Scientist: How does a binder grip a site where exposed nonpolar side chains lie among backbone groups and charges that need polar partners? That is the problem on this thioredoxin from Actinomycetota.

The target sequence is: MAGNIVSCPSCHAKNRVPSSSSGKPTCAKCHADLPWLVDATDGDFSAAIDTSRLVLVDLWAPWCGPCKMVAPILEKLSKDFAGALKVVKVDVDQSPMTAQRYSASSIPMLLFVRDGDVIDRVVGAQPEHVLRAAIEQQLA

The starting design, a helical minibinder of 67 residues, is: DFFFDFDDFYEEDRRFYIRLFEVSFREFFRYLRREFRRVGNDGAARRRLLRYMLRRFFRNMRQYFFF

The two are predicted to dock like this:
């Protein structure tokens, strides 16, 4: 599972953020919390959600226009909640077993996961303020 | 437990859902055209792909049409 390159929100340094880790990603230069947003497939999904951070799983597909509307919202929220939130994106066409496990018949499907358990879900595309409020509720 | 309900829309949220319908059809047909190019001129393969993708698209769009 390859890591992603992200710009530090504080100092703009490029950092490689791992797909899974026991800790949380921080900037190598200034130590600020980094956005944690990764892609996962059936083979590495269990590792991707194995974290002490709140996980938001985005079940999506390339043909799904509403999913594409949500994607930039999740990128922004991963920055705004850096250090507290991990976003795990799963393409249901590439990962049918994960899709079946969560009954992802309507997409996008957003799952809040804590300690490996689904603690809430949001089905369908929603505006940013709705998703932000849902994250804030789970972090409170 | 999040439930889609048109009666709870704010004006900005209304514009979000109107755009959602527009983007849904636009992105579906863009994706379909790309997949048609990938499978080439095989009419049977194109027909199977079209049937499969239409079924998936409309099944997914039901979540937005009947609220």
């Amino acid at each position: 599972m390859a890591g992603n390159i992200v710009s530090c929100p504080s100092c703009h340094a490029k950092n490689r953020v791992p797909s899974s880790s026991s800790g949380k990603p921080t900037c190598a230069k200034c130590h600020a919390d980094l956005p944690w947003l990764v892609d996962a497939t059936d083979g590495d999904f269990s590792a991707a959600i194995d974290t002490s951070r709140l996980v938001l799983v985005d079940l999506w597909a390339p043909w799904c226009g509403p999913c594409k509307m949500v994607a930039p919202i999740l990128e922004k929220l991963s920055k705004d909640f850096a250090g507290a939130l991990k976003v795990v994106k799963v393409d249901v066409d590439q990962s049918p077993m994960t899709a079946q496990r969560y009954s992802a018949s309507s997409i996008p499907m957003l799952l809040f996961v804590r300690d490996g358990d689904v603690i809430d879900r949001v089905v369908g595309a929603q505006p940013e303020h709705v998703l932000r409020a849902a994250i804030e509720q789970q972090l409170a | 437990d999040f439930f889609f309900d048109f009666d709870d829309f704010y004006e900005e949220d209304r514009r979000f859902y109107i755009r959602l319908f527009e983007v849904s059809f636009r992105e579906f047909f863009r994706y379909l055209r790309r997949e048609f190019r990938r499978v080439g001129n095989d009419g049977a393969a194109r027909r199977r792909l079209l049937r499969y993708m239409l079924r998936r698209f409309f099944r997914n769009m039901r979540q937005y049409f009947f609220f």

Colleague: It has to cover the nonpolar surface while making up for the water it displaces from polar groups. All structures and outcomes here are computed, and would need experiments to confirm them.

Scientist: The first round makes Phe2Met and Asn60His in the binder. Phe2 has no stable target contact, while Asn60, in helix 2, touches target Trp63 and Ile107 and hydrogen-bonds to the Ile107 backbone. Does this variant outperform the start?

Colleague: No, it is predicted to underperform, so the start remains the incumbent. The variant has no reliable placement on the target. Histidine may fit poorly against the Ile107 loop, but neither replacement is tested alone.

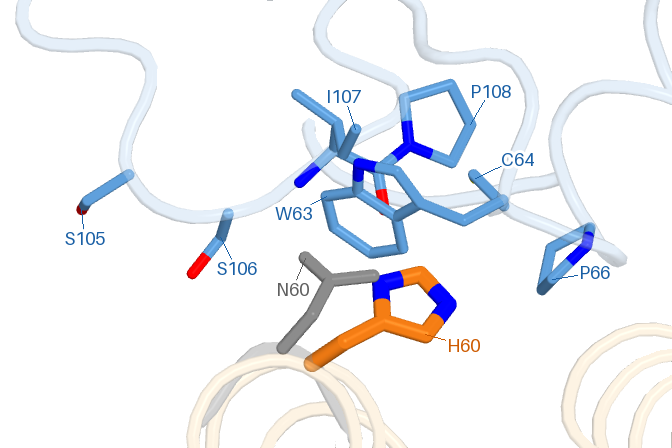
Binder Asn60His near target Trp63, Pro66 and Ile107, with the old side chain gray, the new one orange and target residues blue. Only one of the repeated predictions is pictured each time, with dashes for its possible hydrogen bonds; only those that persist from model to model count as bonds in the text.

Scientist: Next come Phe57Val and Gln63His. Binder Phe57 grazes target Trp63, and binder Gln63 meets target Ser106 and hydrogen-bonds to the Ile107 backbone. Is binding enhanced?

Colleague: No, predicted binding is diminished. Val57 rests against target Trp63 and His63 still meets Ser106, but the backbone bond disappears, as does the salt bridge from binder Arg56 to target Asp93. Either loss could contribute.

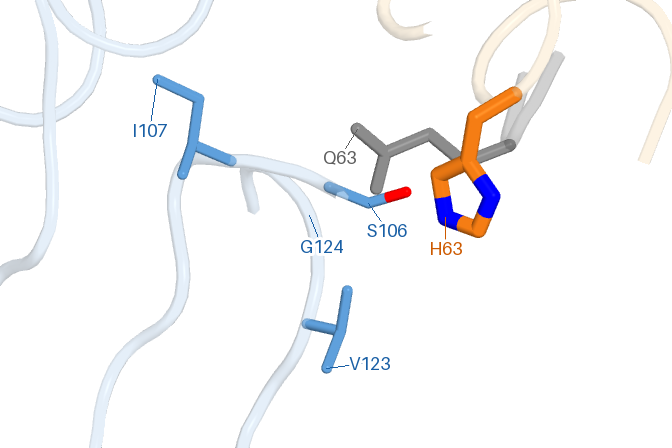
Binder Gln63His with target Ser106, Ile107, Val123 and Gly124.

Scientist: How do Arg34Leu and Arg56Gln change affinity? Binder Arg34 has no lasting contact, while Arg56 lies against target Trp63 and pairs with Asp93.

Colleague: They probably lower it, by the prediction. Leu34 makes no steady contact, and Gln56 keeps Trp63 but has no charge for the salt bridge, a plausible cause. Binder Met53 also leaves Trp63.

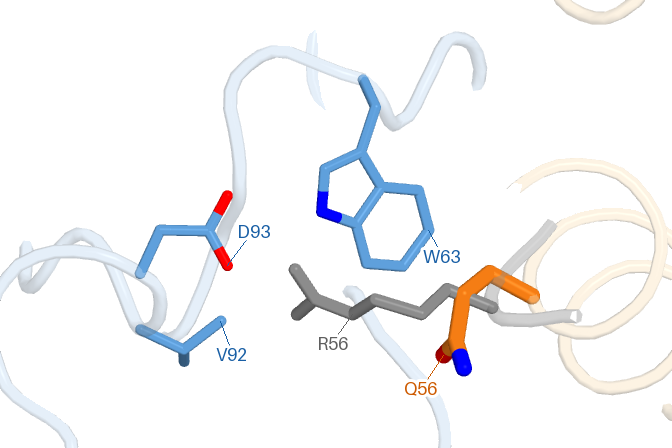
Binder Arg56Gln with target Trp63, Val92 and Asp93.

Scientist: Take Asp13Glu with Tyr64Arg. Binder Asp13 hydrogen-bonds to target His129, and Tyr64 touches target Pro66 and Gly124 and bonds to the Ala125 backbone. Does the pair cost us anything?

Colleague: Yes, a large loss of binding is predicted, and no dependable bound arrangement emerges. Exchanging an aromatic ring for a flexible, charged chain beside Pro66 could be costly, though Glu13 may share the blame.

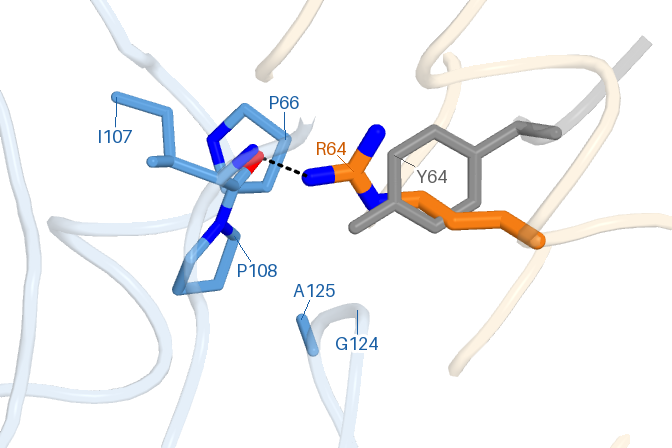
Binder Tyr64Arg with target Pro66, Gly124 and Ala125.

Scientist: Leu20Pro and Tyr31Leu both fall in binder helix 1. Leu20 contacts target Pro66 and Met69, and Tyr31 contacts target Pro62 and Trp63. Does this variant outperform the incumbent?

Colleague: No, it is predicted to underperform by a wide margin, and its position on the target is uncertain. Proline lacks the backbone hydrogen a helix needs and may distort this one, but I cannot separate that from the loss of the tyrosine ring.

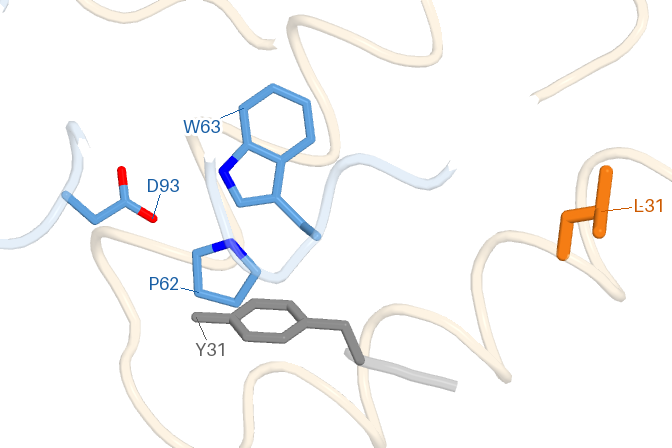
Binder Tyr31Leu, with the variant laid onto the earlier design's pose, beside target Pro62, Trp63 and Asp93.

Scientist: Leu20Ile changes that same leucine over target Pro66 and Met69. Is binding enhanced?

Colleague: Yes, predicted binding is enhanced, and this becomes the incumbent. Ile20 keeps both partners and also reaches target Ala125. Isoleucine is similarly nonpolar but branches nearer the backbone, a shape that seems to suit this patch better.

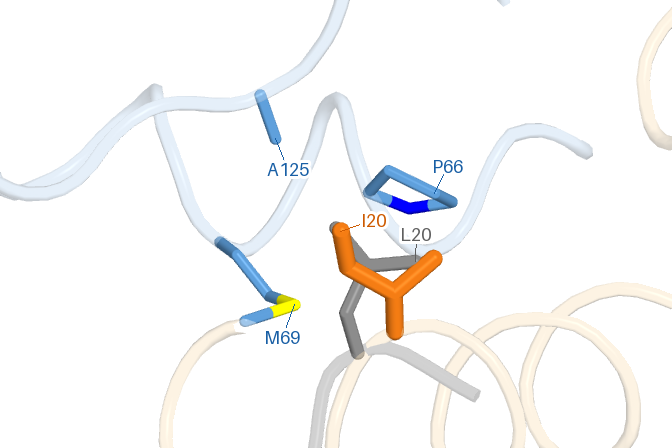
Binder Leu20Ile with target Pro66, Met69 and Ala125.

Scientist: With Ile20 carried forward, how does Asp13Lys change affinity? The aspartate both touches and hydrogen-bonds to target His129.

Colleague: It probably leaves predicted affinity unchanged, so Asp13 stays. Lys13 finds no steady partner. Binder Phe9 loses His129 and binder Tyr17 loses target Gln126 and Pro127, while binder Val23 gains target Pro66. The bond to His129 therefore looks dispensable.

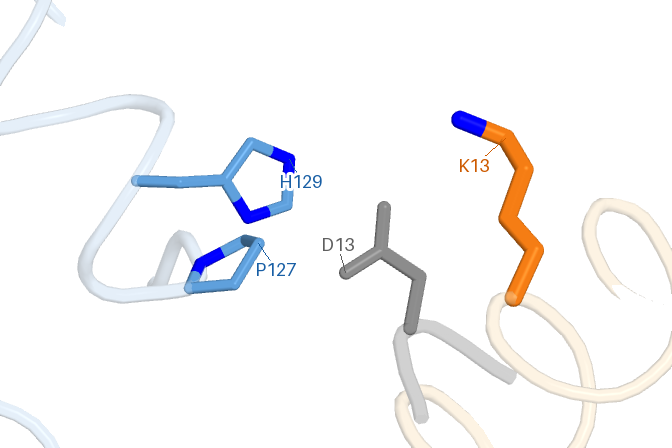
Binder Asp13Lys with target Pro127 and His129.

Scientist: Met53Ala shortens a helix 2 side chain that leans on target Trp63. Does it cost us anything?

Colleague: Yes, some binding is predicted to be lost. Ala53 no longer reaches the ring, and the interface shifts. Binder Glu27 stops nestling against target Gly65 and Lys68, binder Tyr31 leaves target Pro62, and binder Arg30 nears the like charge of Lys68. New contacts from binder Val23 and Arg59 apparently fail to compensate, so methionine may help seat the binder.

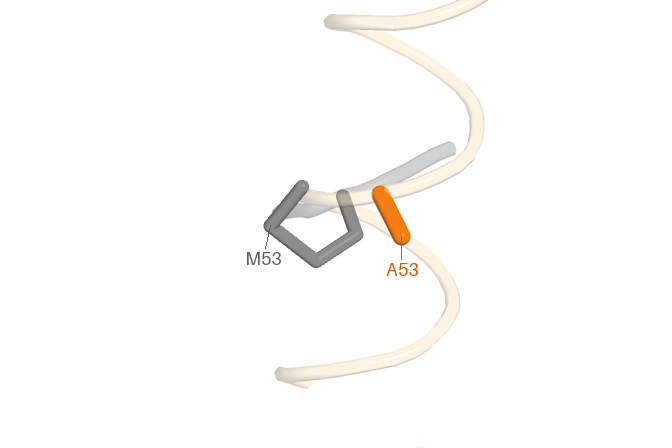
Binder Met53Ala, with the old binder laid onto the new pose and no target residue close enough to draw.

Scientist: Asp13Phe puts a ring in place of the aspartate bonded to target His129. Does it outperform the incumbent?

Colleague: No, it is expected to bind less well. Phe13 has no stable contact, and the surrounding changes match those with lysine. Since lysine is tolerated, the contacts do not explain the difference.

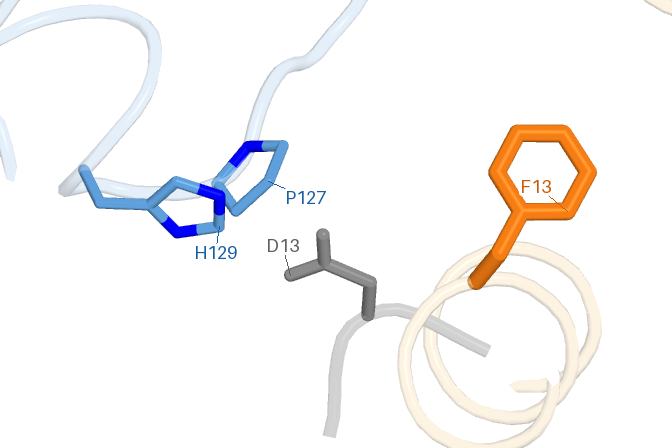
Binder Asp13Phe with target Pro127 and His129.

Scientist: Arg56Ser replaces the arginine that touches target Trp63 and pairs with Asp93. Is binding enhanced?

Colleague: No, it is diminished in the prediction. Ser56 still touches Trp63, but the salt bridge is gone. Binder Tyr52 now hydrogen-bonds to Asp93, and binder Arg59 and Gln63 gain bonds to the target backbone. I infer that these are an inadequate substitute for the charge pair.

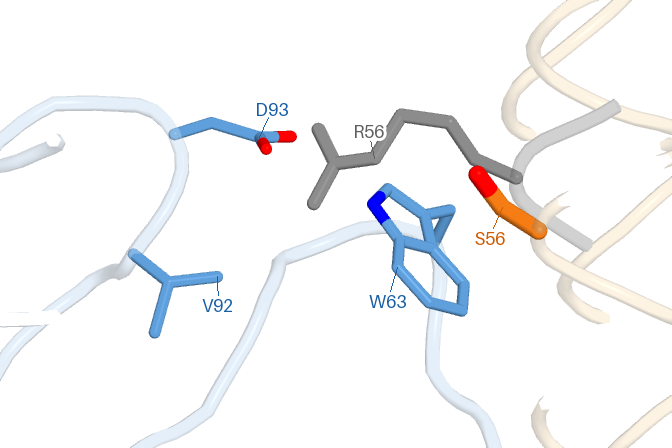
Binder Arg56Ser with target Trp63, Val92 and Asp93.

Scientist: This round combines Arg19Asn and Asn60Asp. Binder Arg19 lies along target Met69, and Asn60 meets target Trp63 and Ile107, bonding to the latter's backbone. How does affinity change?

Colleague: Computed affinity probably falls. Asn19 only brushes Met69, and Asp60 keeps its Ile107 contacts but loses Trp63. The salt bridge from binder Glu27 to target Lys68 also goes. Reduced nonpolar coverage or a partly buried charge at position 60 could be responsible.

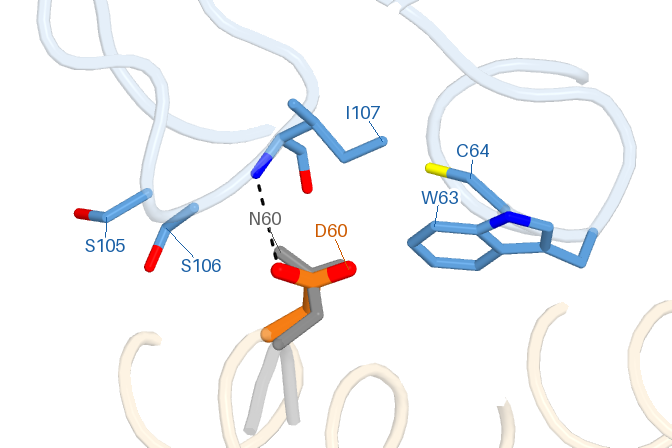
Binder Asn60Asp with target Trp63, Ser106 and Ile107.

Scientist: Now Asn60Val with Gln63Arg. Both original residues hydrogen-bond to the target's Ile107 backbone, with Asn60 also against target Trp63 and Gln63 against target Ser106. Does this cost us anything?

Colleague: No, it gains predicted binding, and both replacements join Ile20 in the incumbent. Val60 sits against target Trp63, Pro66 and Ile107. Arg63 lies along target Val123 and Gly124, bonding to the Val123 backbone, and binder Met61 reaches Pro66. Better nonpolar coverage and the new bond may outweigh the lost bonds, though neither replacement can be credited alone.

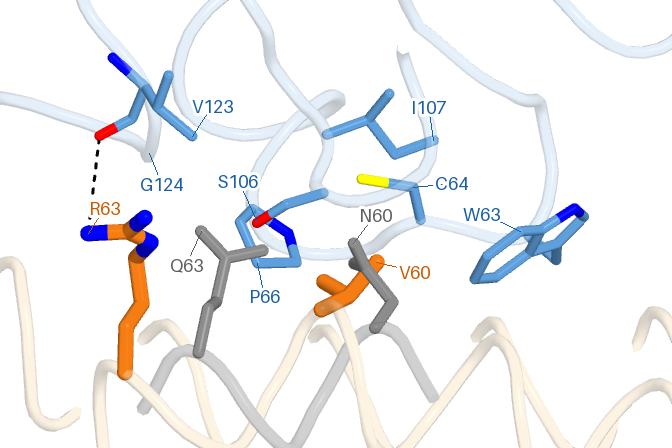
Binder Asn60Val and Gln63Arg with target Trp63, Pro66, Ile107, Val123 and Gly124.

Scientist: Arg59Lys alters a helix 2 residue touching target Ser105. Does it outperform the new incumbent?

Colleague: No, they are predicted to perform alike, and Arg59 stays. Lysine also touches Ser105, so either long, positive side chain seems adequate.

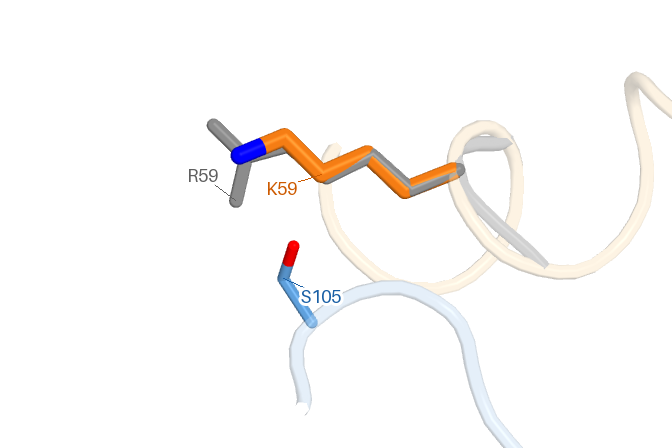
Binder Arg59Lys with target Ser105.

Scientist: Phe21Leu changes a helix 1 residue with no persistent target contact. Is binding enhanced?

Colleague: No, modelled binding is essentially unaltered, and Phe21 stays. Leucine does not engage the target either, which likely explains it.

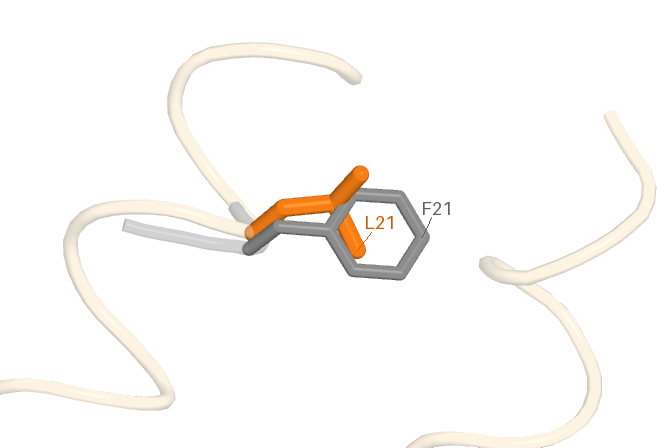
Binder Phe21Leu, with no target residue near enough to draw.

Scientist: Consider Arg56Lys with Val60Ser. Binder Arg56 has target Trp63 and Asp93 as partners, and Val60 covers target Trp63, Pro66 and Ile107. How does affinity change?

Colleague: It probably drops, and the predicted drop is large. Lys56 touches Trp63 but makes no salt bridge despite its charge. Ser60 keeps Trp63 and Ile107 and restores the backbone bond, yet loses Pro66. Both losses may contribute.

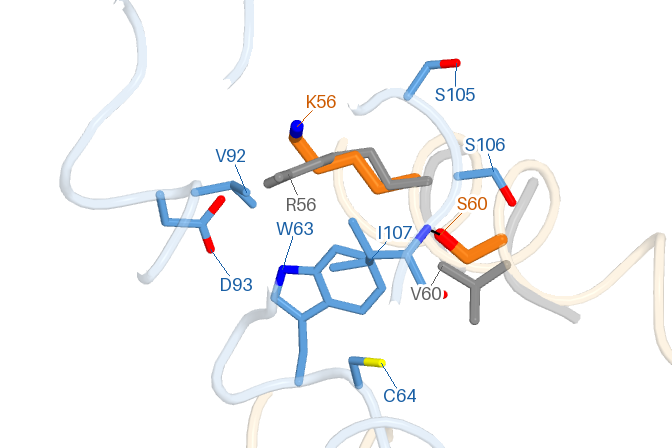
Binder Val60Ser and Arg56Lys with target Trp63, Asp93 and Ile107.

Scientist: Arg56His replaces that same partner of target Trp63 and Asp93. Is there a cost?

Colleague: Yes, predicted binding weakens. His56 keeps Trp63 without the salt bridge. Binder Tyr52 picks up Trp63 and Asp93, but binder Met53 leaves Trp63, and binder Arg63 loses its bond to target Val123 and its contact with Gly124. Arginine's reach and charge together seem to matter.

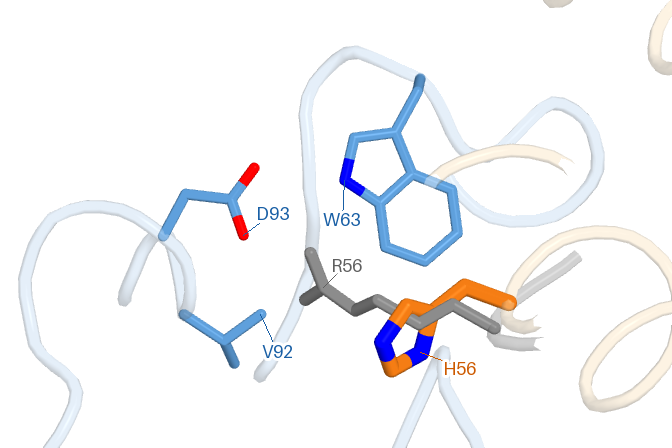
Binder Arg56His with target Trp63, Val92 and Asp93.

Scientist: What about Tyr17Thr with Tyr64Gln? Binder Tyr17 hydrogen-bonds to target Gln126 and touches Pro127, while binder Tyr64 meets target Pro66 and bonds to the Ala125 backbone. Does this variant outperform the incumbent?

Colleague: No, it is predicted to underperform. Thr17 has no steady contact, although Gln64 preserves the Pro66 contact and backbone bond and also touches target Gly124. Binder Met61 leaves Pro66, and binder Arg63 loses its Val123 bond while meeting target Ser106. The rings may help position their neighbours, but their separate roles are unresolved.

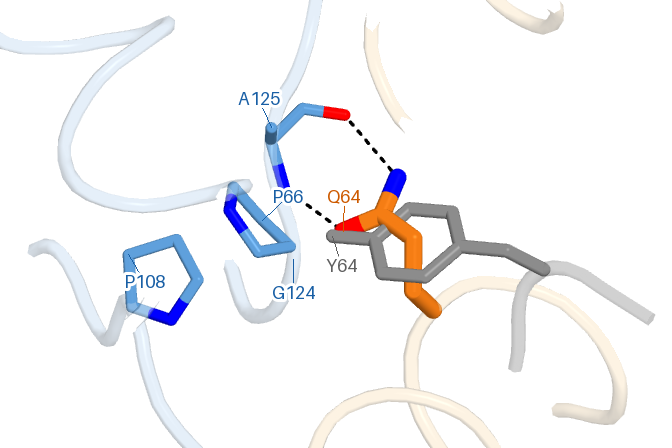
Binder Tyr64Gln with target Pro66, Pro108, Gly124 and Ala125.

Scientist: Which design comes out best overall?

Colleague: The one carrying Leu20Ile, Asn60Val and Gln63Arg. It is predicted to bind far better than the start, with a confidently modelled interface.

Its sequence is: DFFFDFDDFYEEDRRFYIRIFEVSFREFFRYLRREFRRVGNDGAARRRLLRYMLRRFFRVMRRYFFF

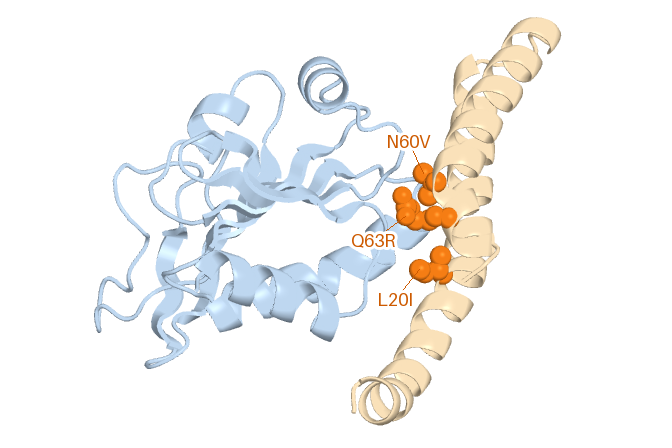
The whole final complex, with the target pale blue, the binder pale orange and side chains that differ from the start as orange spheres.

Scientist: So what does this target want from a binder?

Colleague: The predictions favor a nonpolar centre over target Trp63, Pro66, Met69 and Ile107. On the binder, that means isoleucine at 20, methionine at 53, and valine at 60 in combination with arginine at 63, which reaches the target's Val123 backbone. Binder Phe16 and Val23 extend this surface, though neither is varied.

Around it, they favor arginine at 56 for target Asp93, since no replacement tried there keeps the salt bridge. Binder Glu27 pairs with target Lys68, and binder Tyr17, Arg19, Tyr31 and Tyr64 look worth keeping, though the evidence for these comes from paired replacements. Binder positions 21 and 59 tolerate conservative changes, and 13 accepts lysine but fares worse with phenylalanine.

They argue against trimming Met53 to alanine or replacing Arg56 and, less certainly, against proline at 20 or histidine, aspartate or serine at 60.